# Reshaping a helical minibinder against SUFU

The target was Suppressor of fused protein (SUFU) from Planctomycetia, possibly a single domain of it: MAGADASAVVRRHLRWFFAGHAYRARQWTLGPAAEELPRLRVAEFAPGPRTGLWVYATVGAWEARDDPRLEFLIAAPERDPRHVELVTMAAWYHGRRGLGAGHTLPIGEPWLPGSSCDYFLVSLPYPFGPELEVCNLRDGHLHFLWLLPITAAEREFKVREGVEALEQRFDASALEYWVPDRASVV

The starting design was a 63-residue minibinder: MDELIEKHSKELKKITLKSQEEYLEYIKKVEKEYKEKYGKDLRDSPAYFDVALAAWQALRRGR

Predicted starting complex, target first:
């Protein structure tokens, strides 16, 4: 009962923040998450008042691991069922290994056809701010973290120089994170 | 890394899996080999993550 209540709160939080966006509930049924996270859903938001991008956000990733309790989101230039799979993969990864801001995870292929990005950097959701990030629950809170597509070179730079150094490069370039074939900043 | 798991991770990089059925069959194969070699369940081992991730990536390439 408490678990069902928390997912309802998460869904309500997302629908409040993305009010005015066309909404659809999605689910990914392939891979290990289909068996290990059967209650996980993905909220799909079309472009609207908050952003001209498509947003895919998990509802139920908090069940995968209690410390920290997280949900994940992707902001994308186009509608694609692949994004449902990718946020689901992050939730499963988090349950097995734990994720946090500054961590990277492999996509295993280009983010989208022709994309230079084949990793995610787990980041604070800077495009949306703390009003999206922090979701208050009856017995605490959880955070939405953003899956920012990055190149292998950017991932290697982060390993060598640290996430702050990579973020400074993103700021200097005014990173076009929504462009799948963007140039690497490093 | 465990030699059995490294073998399967390398193989999974070279192939595609075209359905959830093929994904599950591959996992079941590795589970059987792991049980035979170590007498333990793969799914209770940290090694499961590496195989499942590699198999999921192979499934993604087939889709």
């Amino acid at each position: 009962m408490a678990g069902a209540d928390a997912s309802a709160v998460v869904r309500r939080h997302l629908r409040w923040f993305f009010a005015g966006h066309a909404y659809r509930a999605r689910q990914w049924t392939l891979g290990p998450a289909a068996e290990e996270l059967p209650r996980l859903r993905v909220a799909e938001f079309a472009p609207g008042p908050r952003t001209g991008l498509w947003v895919y956000a998990t509802v139920g990733a908090w069940e995968a691991r209690d410390d920290p309790r997280l949900e994940f989101l992707i902001a994308a230039p186009e509608r694609d069922p692949r994004h449902v799979e990718l946020v689901t993969m992050a939730a499963w990864y988090h349950g097995r290994r734990g994720l946090g801001a500054g961590h990277t995870l492999p996509i295993g292929e280009p983010w989208l056809p022709g994309s230079s990005c084949d990793y995610f950097l787990v980041s604070l959701p800077y495009p949306f701010g703390p009003e999206l990030e922090v979701c208050n629950l009856r017995d605490g809170h959880l955070h939405f973290l953003w899956l920012l597509p990055i190149t292998a070179a950017e991932r290697e730079f982060k390993v060598r120089e640290g996430v702050e150094a990579l973020e400074q490069r993103f700021d200097a370039s005014a990173l076009e994170y929504w462009v799948p074939d963007r140039a690497s900043v490093v | 890394m465990d030699e059995l798991i490294e073998k399967h991770s390398k193989e999974l990089k070279k192939i595609t899996l075209k359905s959830q059925e093929e994904y599950l069959e591959y996992i079941k194969k590795v589970e059987k080999e792991y049980k035979e070699k170590y007498g333990k369940d793969l799914r209770d081992s940290p090694a499961y993550f590496d195989v499942a991730l590699a198999a999921w990536q192979a499934l993604r390439r087939g889709r």

The site centred on a target helix bearing Met89, Trp92 and Tyr93, with Arg82 and Glu85 at one end and Arg96 and Arg97 at the other. It was flanked by the target's Trp28 to Glu36 and Pro106 to Glu109 stretches. The binder laid its third helix across this surface, while its second helix met the loop around target Gly31. All structures and binding effects here are model predictions, not experimental findings.

## Variant 1: p.Gln20Ser/p.Phe49Leu

In the binder's second helix, Gln20 rested against target Leu30 and hydrogen-bonded to the Gly31 backbone. In its third, Phe49 sat among target Trp92, Tyr93, Arg96 and Arg97. Shortening both brought a large predicted loss relative to the start, and the binder could not be placed reliably. Serine probably lacked the reach and leucine the broad aromatic face, though their effects were not separated.

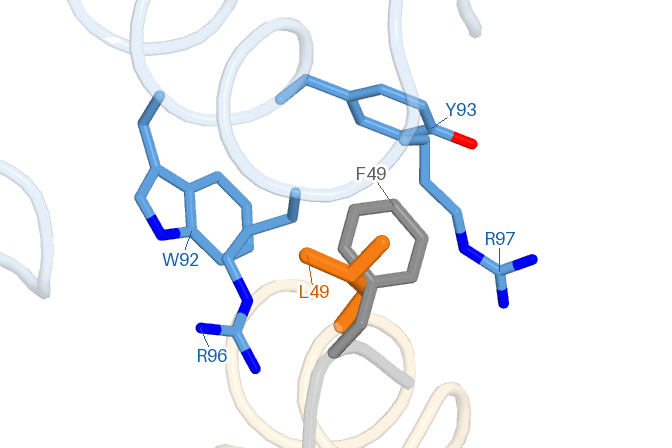
The p.Phe49Leu change, old side chain gray and new orange, with target Trp92, Tyr93, Arg96 and Arg97 in blue. Dashes in these pictures mark polar contacts in a single prediction; the text counts only contacts that most of the models share.

## Variant 2: p.Gln20Met/p.Leu59Phe

Binder Gln20 was replaced again, along with third-helix Leu59, which grazed target Leu30 and Gly31. The variant was predicted to bind far worse than the start. No trustworthy arrangement emerged. Methionine cannot reproduce glutamine's hydrogen bond, and phenylalanine may have crowded the loop.

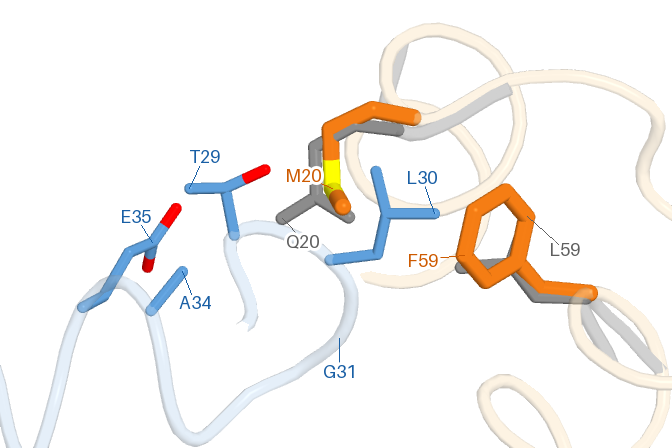
The p.Gln20Met/p.Leu59Phe variant laid onto the earlier pose, near target Leu30, Gly31 and Glu35.

## Variant 3: p.Phe49Trp/p.Ala52Ile

Binder Phe49 and Ala52, a helical turn apart, both leaned on target Trp92. With both enlarged, predicted affinity was much lower than at the start. The binding geometry became uncertain, perhaps because the added bulk held the helix away from Trp92.

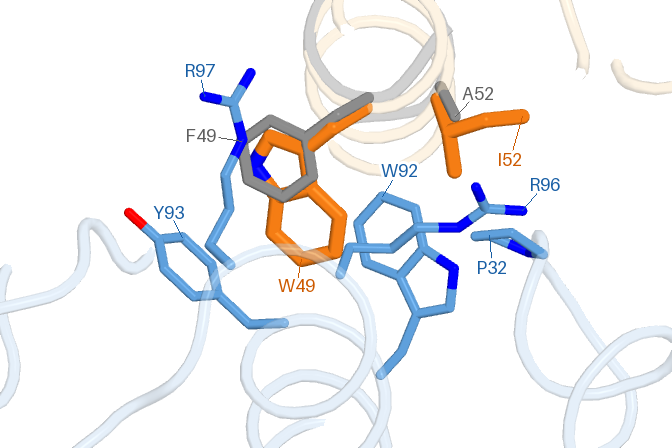
The p.Phe49Trp/p.Ala52Ile variant superimposed on the earlier pose, with target Trp92, Tyr93, Arg96 and Arg97.

## Variant 4: p.Pro46Gln/p.Asp50Gln

Early in the binder's third helix, Pro46 brushed target Arg97 and Asp50 formed a salt bridge with it. The changes produced a large predicted loss, so the start remained the best design so far. Gln46 stayed marginal, Gln50 found no lasting partner, and binder Arg60 lost its hydrogen bond to the target Ile107 backbone. Removing the charge opposite Arg97 was a plausible cause.

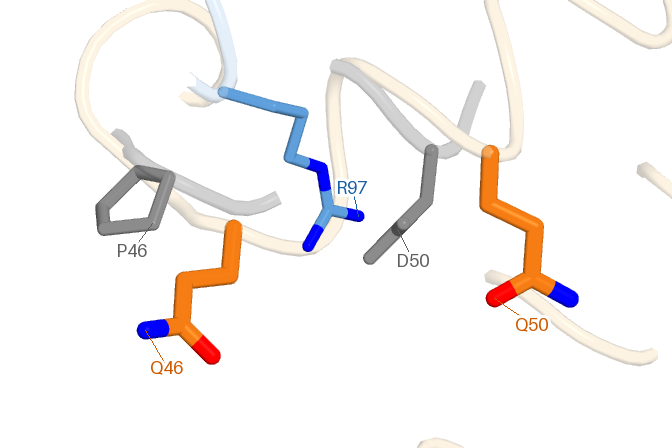
The p.Pro46Gln/p.Asp50Gln changes beside target Arg97.

## Variant 5: p.Lys14Glu/p.Leu53Phe

Binder Lys14 lay in the first helix, off the interface, while Leu53 in the third touched only target Trp92. This variant was predicted to bind better, and both changes were carried forward. Phe53 reached target Met89, Tyr93 and Pro106 as well as Trp92, while Glu14 remained unengaged. The ring probably filled a hydrophobic patch more completely, although it was never tested alone.

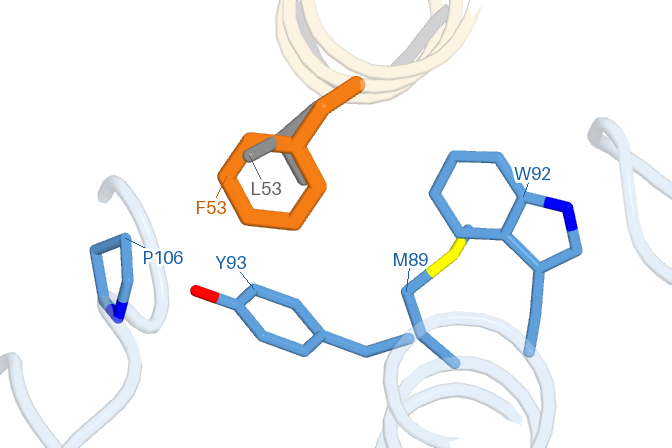
The p.Leu53Phe change among target Met89, Trp92, Tyr93 and Pro106.

## Variant 6: p.Leu24Lys/p.Arg60Ile

Leu24, in the binder's second helix, skimmed target Glu35. Binder Arg60, late in the third, made salt bridges with target Glu85 and Glu109 and bonded to the Ile107 backbone, but lay near the positive Arg82. A predicted gain made this the best design so far.

Lys24 paired with target Glu35, and Ile60 still lay against Glu85 and Glu109. Binder Gln57 settled onto target Ile107 and Gly108, and binder Arg61 onto Glu109. Relief of repulsion and closer packing may have outweighed the lost salt bridges.

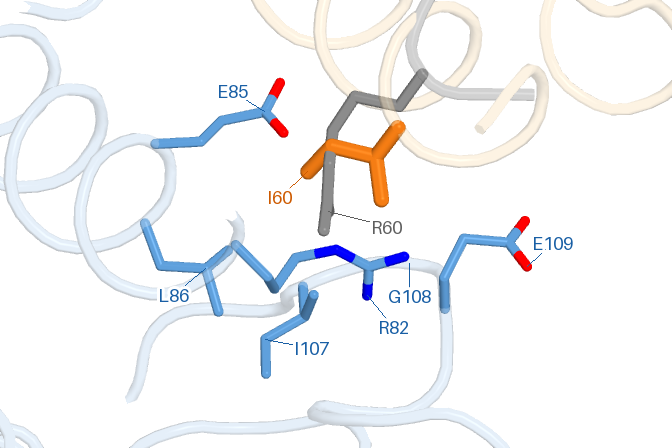
The p.Arg60Ile change with target Arg82, Glu85, Ile107 and Glu109.

## Variant 7: p.Arg43Glu/p.Arg61Asn

Binder Arg43, in a loop, was by now only just touching target Glu35 and Glu36, whereas binder Arg61 had a salt bridge with Glu109. Predicted affinity was far lower than for variant 6. Glu43 scarcely reached target Arg96, Asn61 nearly let go of Glu109, and binder Gln57 and Ile60 lost packing. Removing positive charge near acidic target residues was probably costly.

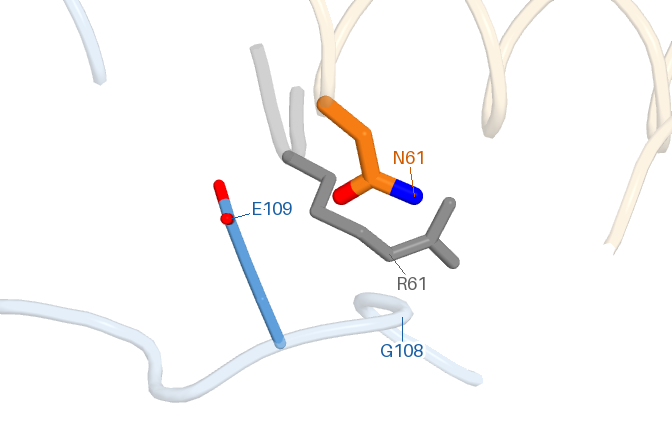
The p.Arg61Asn change beside target Gly108 and Glu109.

## Variant 8: p.Thr16Ser

Thr16 occupied the loop between the binder's first two helices and had no persistent target partner. The serine version was predicted to bind better and replaced variant 6 as the best design so far. Ser16 also stayed off the target, but binder Trp56 gained contact with target Ala33, and binder Ile60 with Met89. Any effect was presumably indirect, as the contacts did not reveal a mechanism.

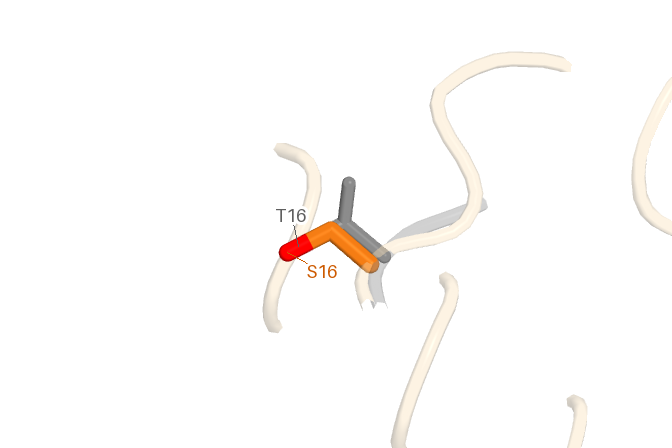
The p.Thr16Ser change, with no target residue close enough to draw.

## Variant 9: p.Gln57Trp

From the third helix, binder Gln57 hydrogen-bonded to the target backbone at Pro106 and Ile107 and lay against Ile107 and Gly108. Tryptophan gave a large predicted loss against variant 8. Its ring covered the same loop without those hydrogen bonds, suggesting that bulk was a poor substitute for an amide matched to exposed backbone.

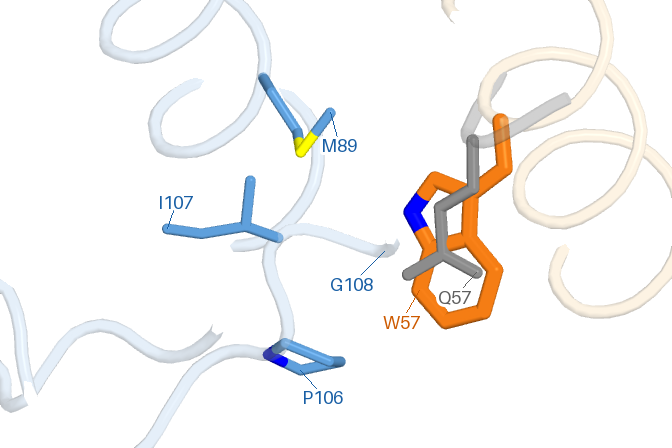
The p.Gln57Trp change against target Pro106, Ile107 and Gly108.

## Variant 10: p.Lys24Leu/p.Ile60Leu

Binder Lys24 no longer held the target consistently, while Ile60 touched target Glu85, Met89 and Glu109. Predicted affinity was essentially unchanged, and variant 8 was retained. Leu24 was unengaged, Leu60 met target Arg82, Glu85, Leu86 and Glu109, and binder Arg43 paired with Glu35 again. Either aliphatic side chain seemed acceptable at position 60, and Lys24 looked dispensable.

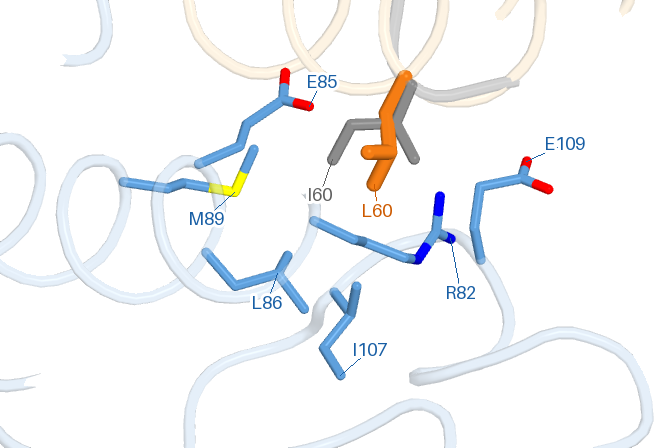
The p.Ile60Leu change with target Arg82, Glu85, Leu86, Met89 and Glu109.

## Variant 11: p.Pro46Gln/p.Trp56Val

The backbone of binder Pro46 hydrogen-bonded to target Arg97. Binder Trp56, central to the third helix, spanned target Pro32, Ala33, Glu85, Thr88, Met89 and Trp92 and hydrogen-bonded to Glu85. The variant was predicted to bind much worse than variant 8. Gln46 still bonded to Arg97, but Val56 reached only target Trp28 and Met89, and binder Asp50 lost its salt bridge. Valine was probably too small to replace the indole.

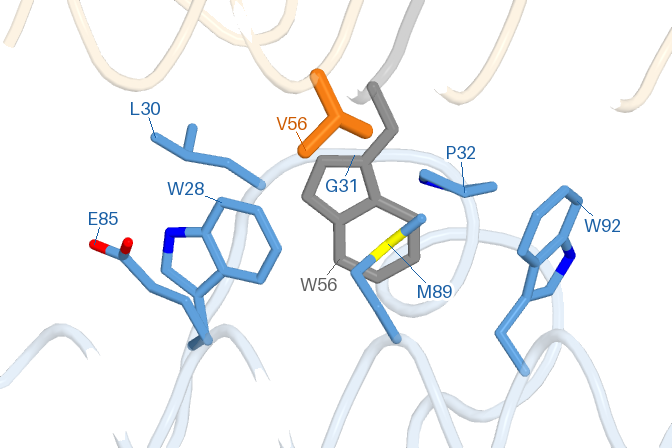
The p.Trp56Val change with target Trp28, Pro32, Glu85, Met89 and Trp92.

## Variant 12: p.Trp56Leu

Here binder Trp56, bridging the target's Pro32 loop and central helix, was changed alone. The predicted loss against variant 8 was large, and no dependable placement remained. Hydrophobicity alone was apparently insufficient without the indole's breadth and hydrogen-bond donor.

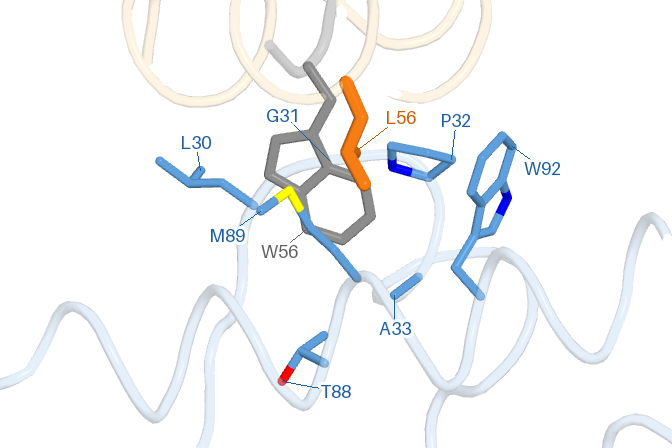
The p.Trp56Leu change near target Pro32, Ala33, Thr88, Met89 and Trp92.

## Variant 13: p.Arg61Lys

Binder Arg61, the salt-bridge partner of target Glu109, was exchanged for another positive residue. Predicted affinity was much lower than for the best design so far. Lys61 hardly met Glu109, and binder Gln57 lost its packing against target Ile107. Since charge was preserved, arginine's reach and forked guanidinium group probably mattered.

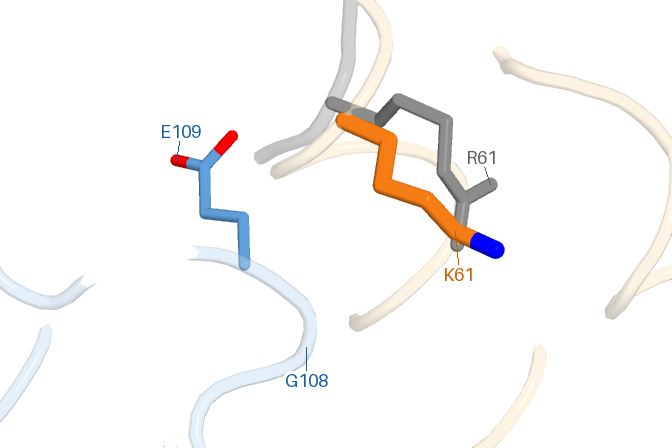
The p.Arg61Lys change beside target Gly108 and Glu109.

## Variant 14: p.Gln57Ala/p.Arg63Ile

Binder Gln57 held the target backbone at Pro106 and Ile107. The binder's terminal Arg63 lay on target Trp28 and Leu30 and paired with Glu85, close to the like-charged Arg82. Replacing both led to a large predicted loss against variant 8, with no convincing bound arrangement. Polar anchors were removed on both sides of the helix, and either removal could have been responsible.

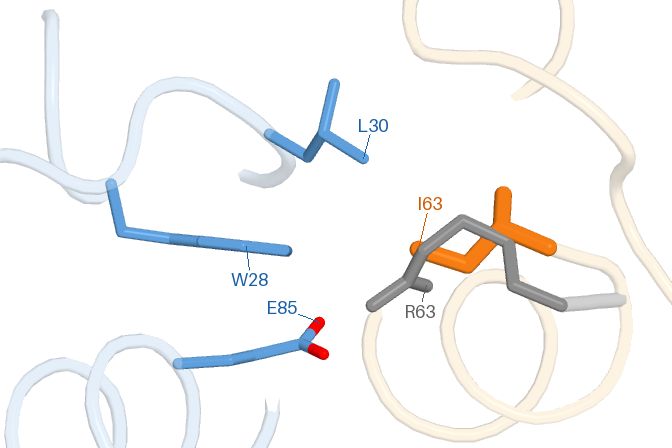
The p.Arg63Ile change, overlaid on the earlier pose, with target Trp28, Leu30 and Glu85.

## Variant 15: p.Trp56Val/p.Gln57Asn

These binder neighbours faced different parts of the target, Trp56 the Pro32 loop and central helix, Gln57 the Ile107 loop. The variant was predicted to bind far worse than the best design so far. Val56 touched only target Glu85 and Met89, while Asn57 bonded to Arg82 and the Ile107 backbone and touched Glu109. Binder Tyr48 and Asp50 lost their polar links to target Glu36 and Arg97, suggesting that the smaller side chains let the helix shift.

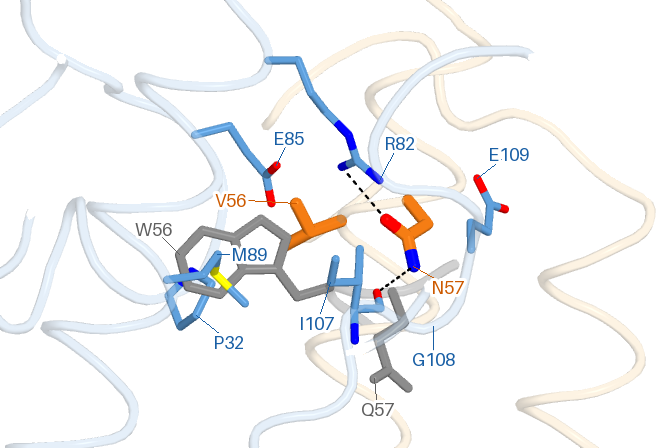
The p.Trp56Val/p.Gln57Asn changes with target Arg82, Glu85, Met89, Ile107 and Glu109.

## Variant 16: p.His8Tyr/p.Ala54Glu

Neither His8 in the binder's first helix nor Ala54 in its third engaged the target consistently. Changing them gave much lower predicted affinity than variant 8. The new residues also stayed off the target, while binder Gln57 traded its loop packing for a hydrogen bond to the target Gly108 backbone. The contacts left the size of the loss unexplained, though the binder's own packing may have suffered.

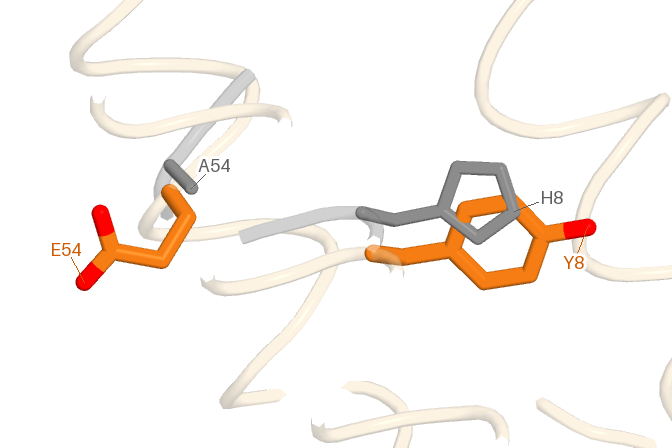
The p.His8Tyr/p.Ala54Glu changes, with no target residue near enough to draw.

## The final design and what SUFU favors

Variant 8 was the overall best. It carried p.Lys14Glu/p.Thr16Ser/p.Leu24Lys/p.Leu53Phe/p.Arg60Ile, had a confidently modelled interface and was predicted to bind far better than the start.

Its sequence was: MDELIEKHSKELKEISLKSQEEYKEYIKKVEKEYKEKYGKDLRDSPAYFDVAFAAWQALIRGR

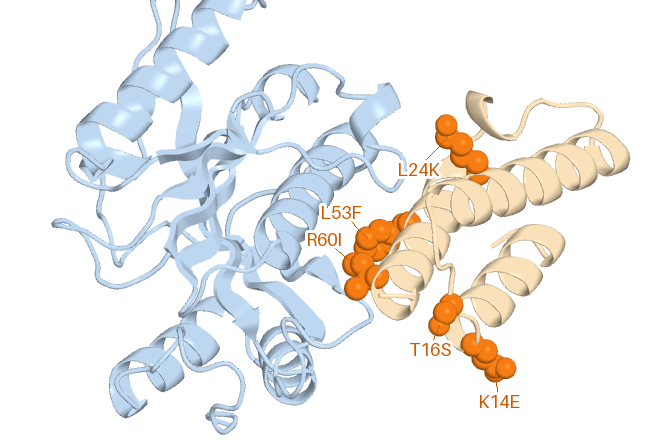
The final complex, target pale blue and binder pale orange, with side chains that differ from the start as orange spheres.

The predictions favored an aromatic face on the binder's third helix: Phe49 and Phe53 around target Trp92 and Tyr93, and Trp56 between the Pro32 loop and Met89. Around it, they favored specific polar side chains on the binder, Gln57 for the target backbone at Pro106 and Ile107, and Arg61 for target Glu109. Binder Trp56, Gln57 and Arg61 had the clearest support, each having been changed alone.

Paired changes argued more tentatively for the phenylalanines, for isoleucine or leucine at binder position 60, and for a small residue at 52. They also supported keeping binder Gln20 for target Gly31, Asp50 for target Arg97 and Arg63 for target Glu85.

The predictions disfavored shrinking Trp56, trading backbone hydrogen bonds for bulk, and treating lysine as equivalent to Arg61. Nor were binder positions outside the interface free to vary, since serine at 16 brought a predicted gain and the changes at 8 and 54 together a large predicted loss.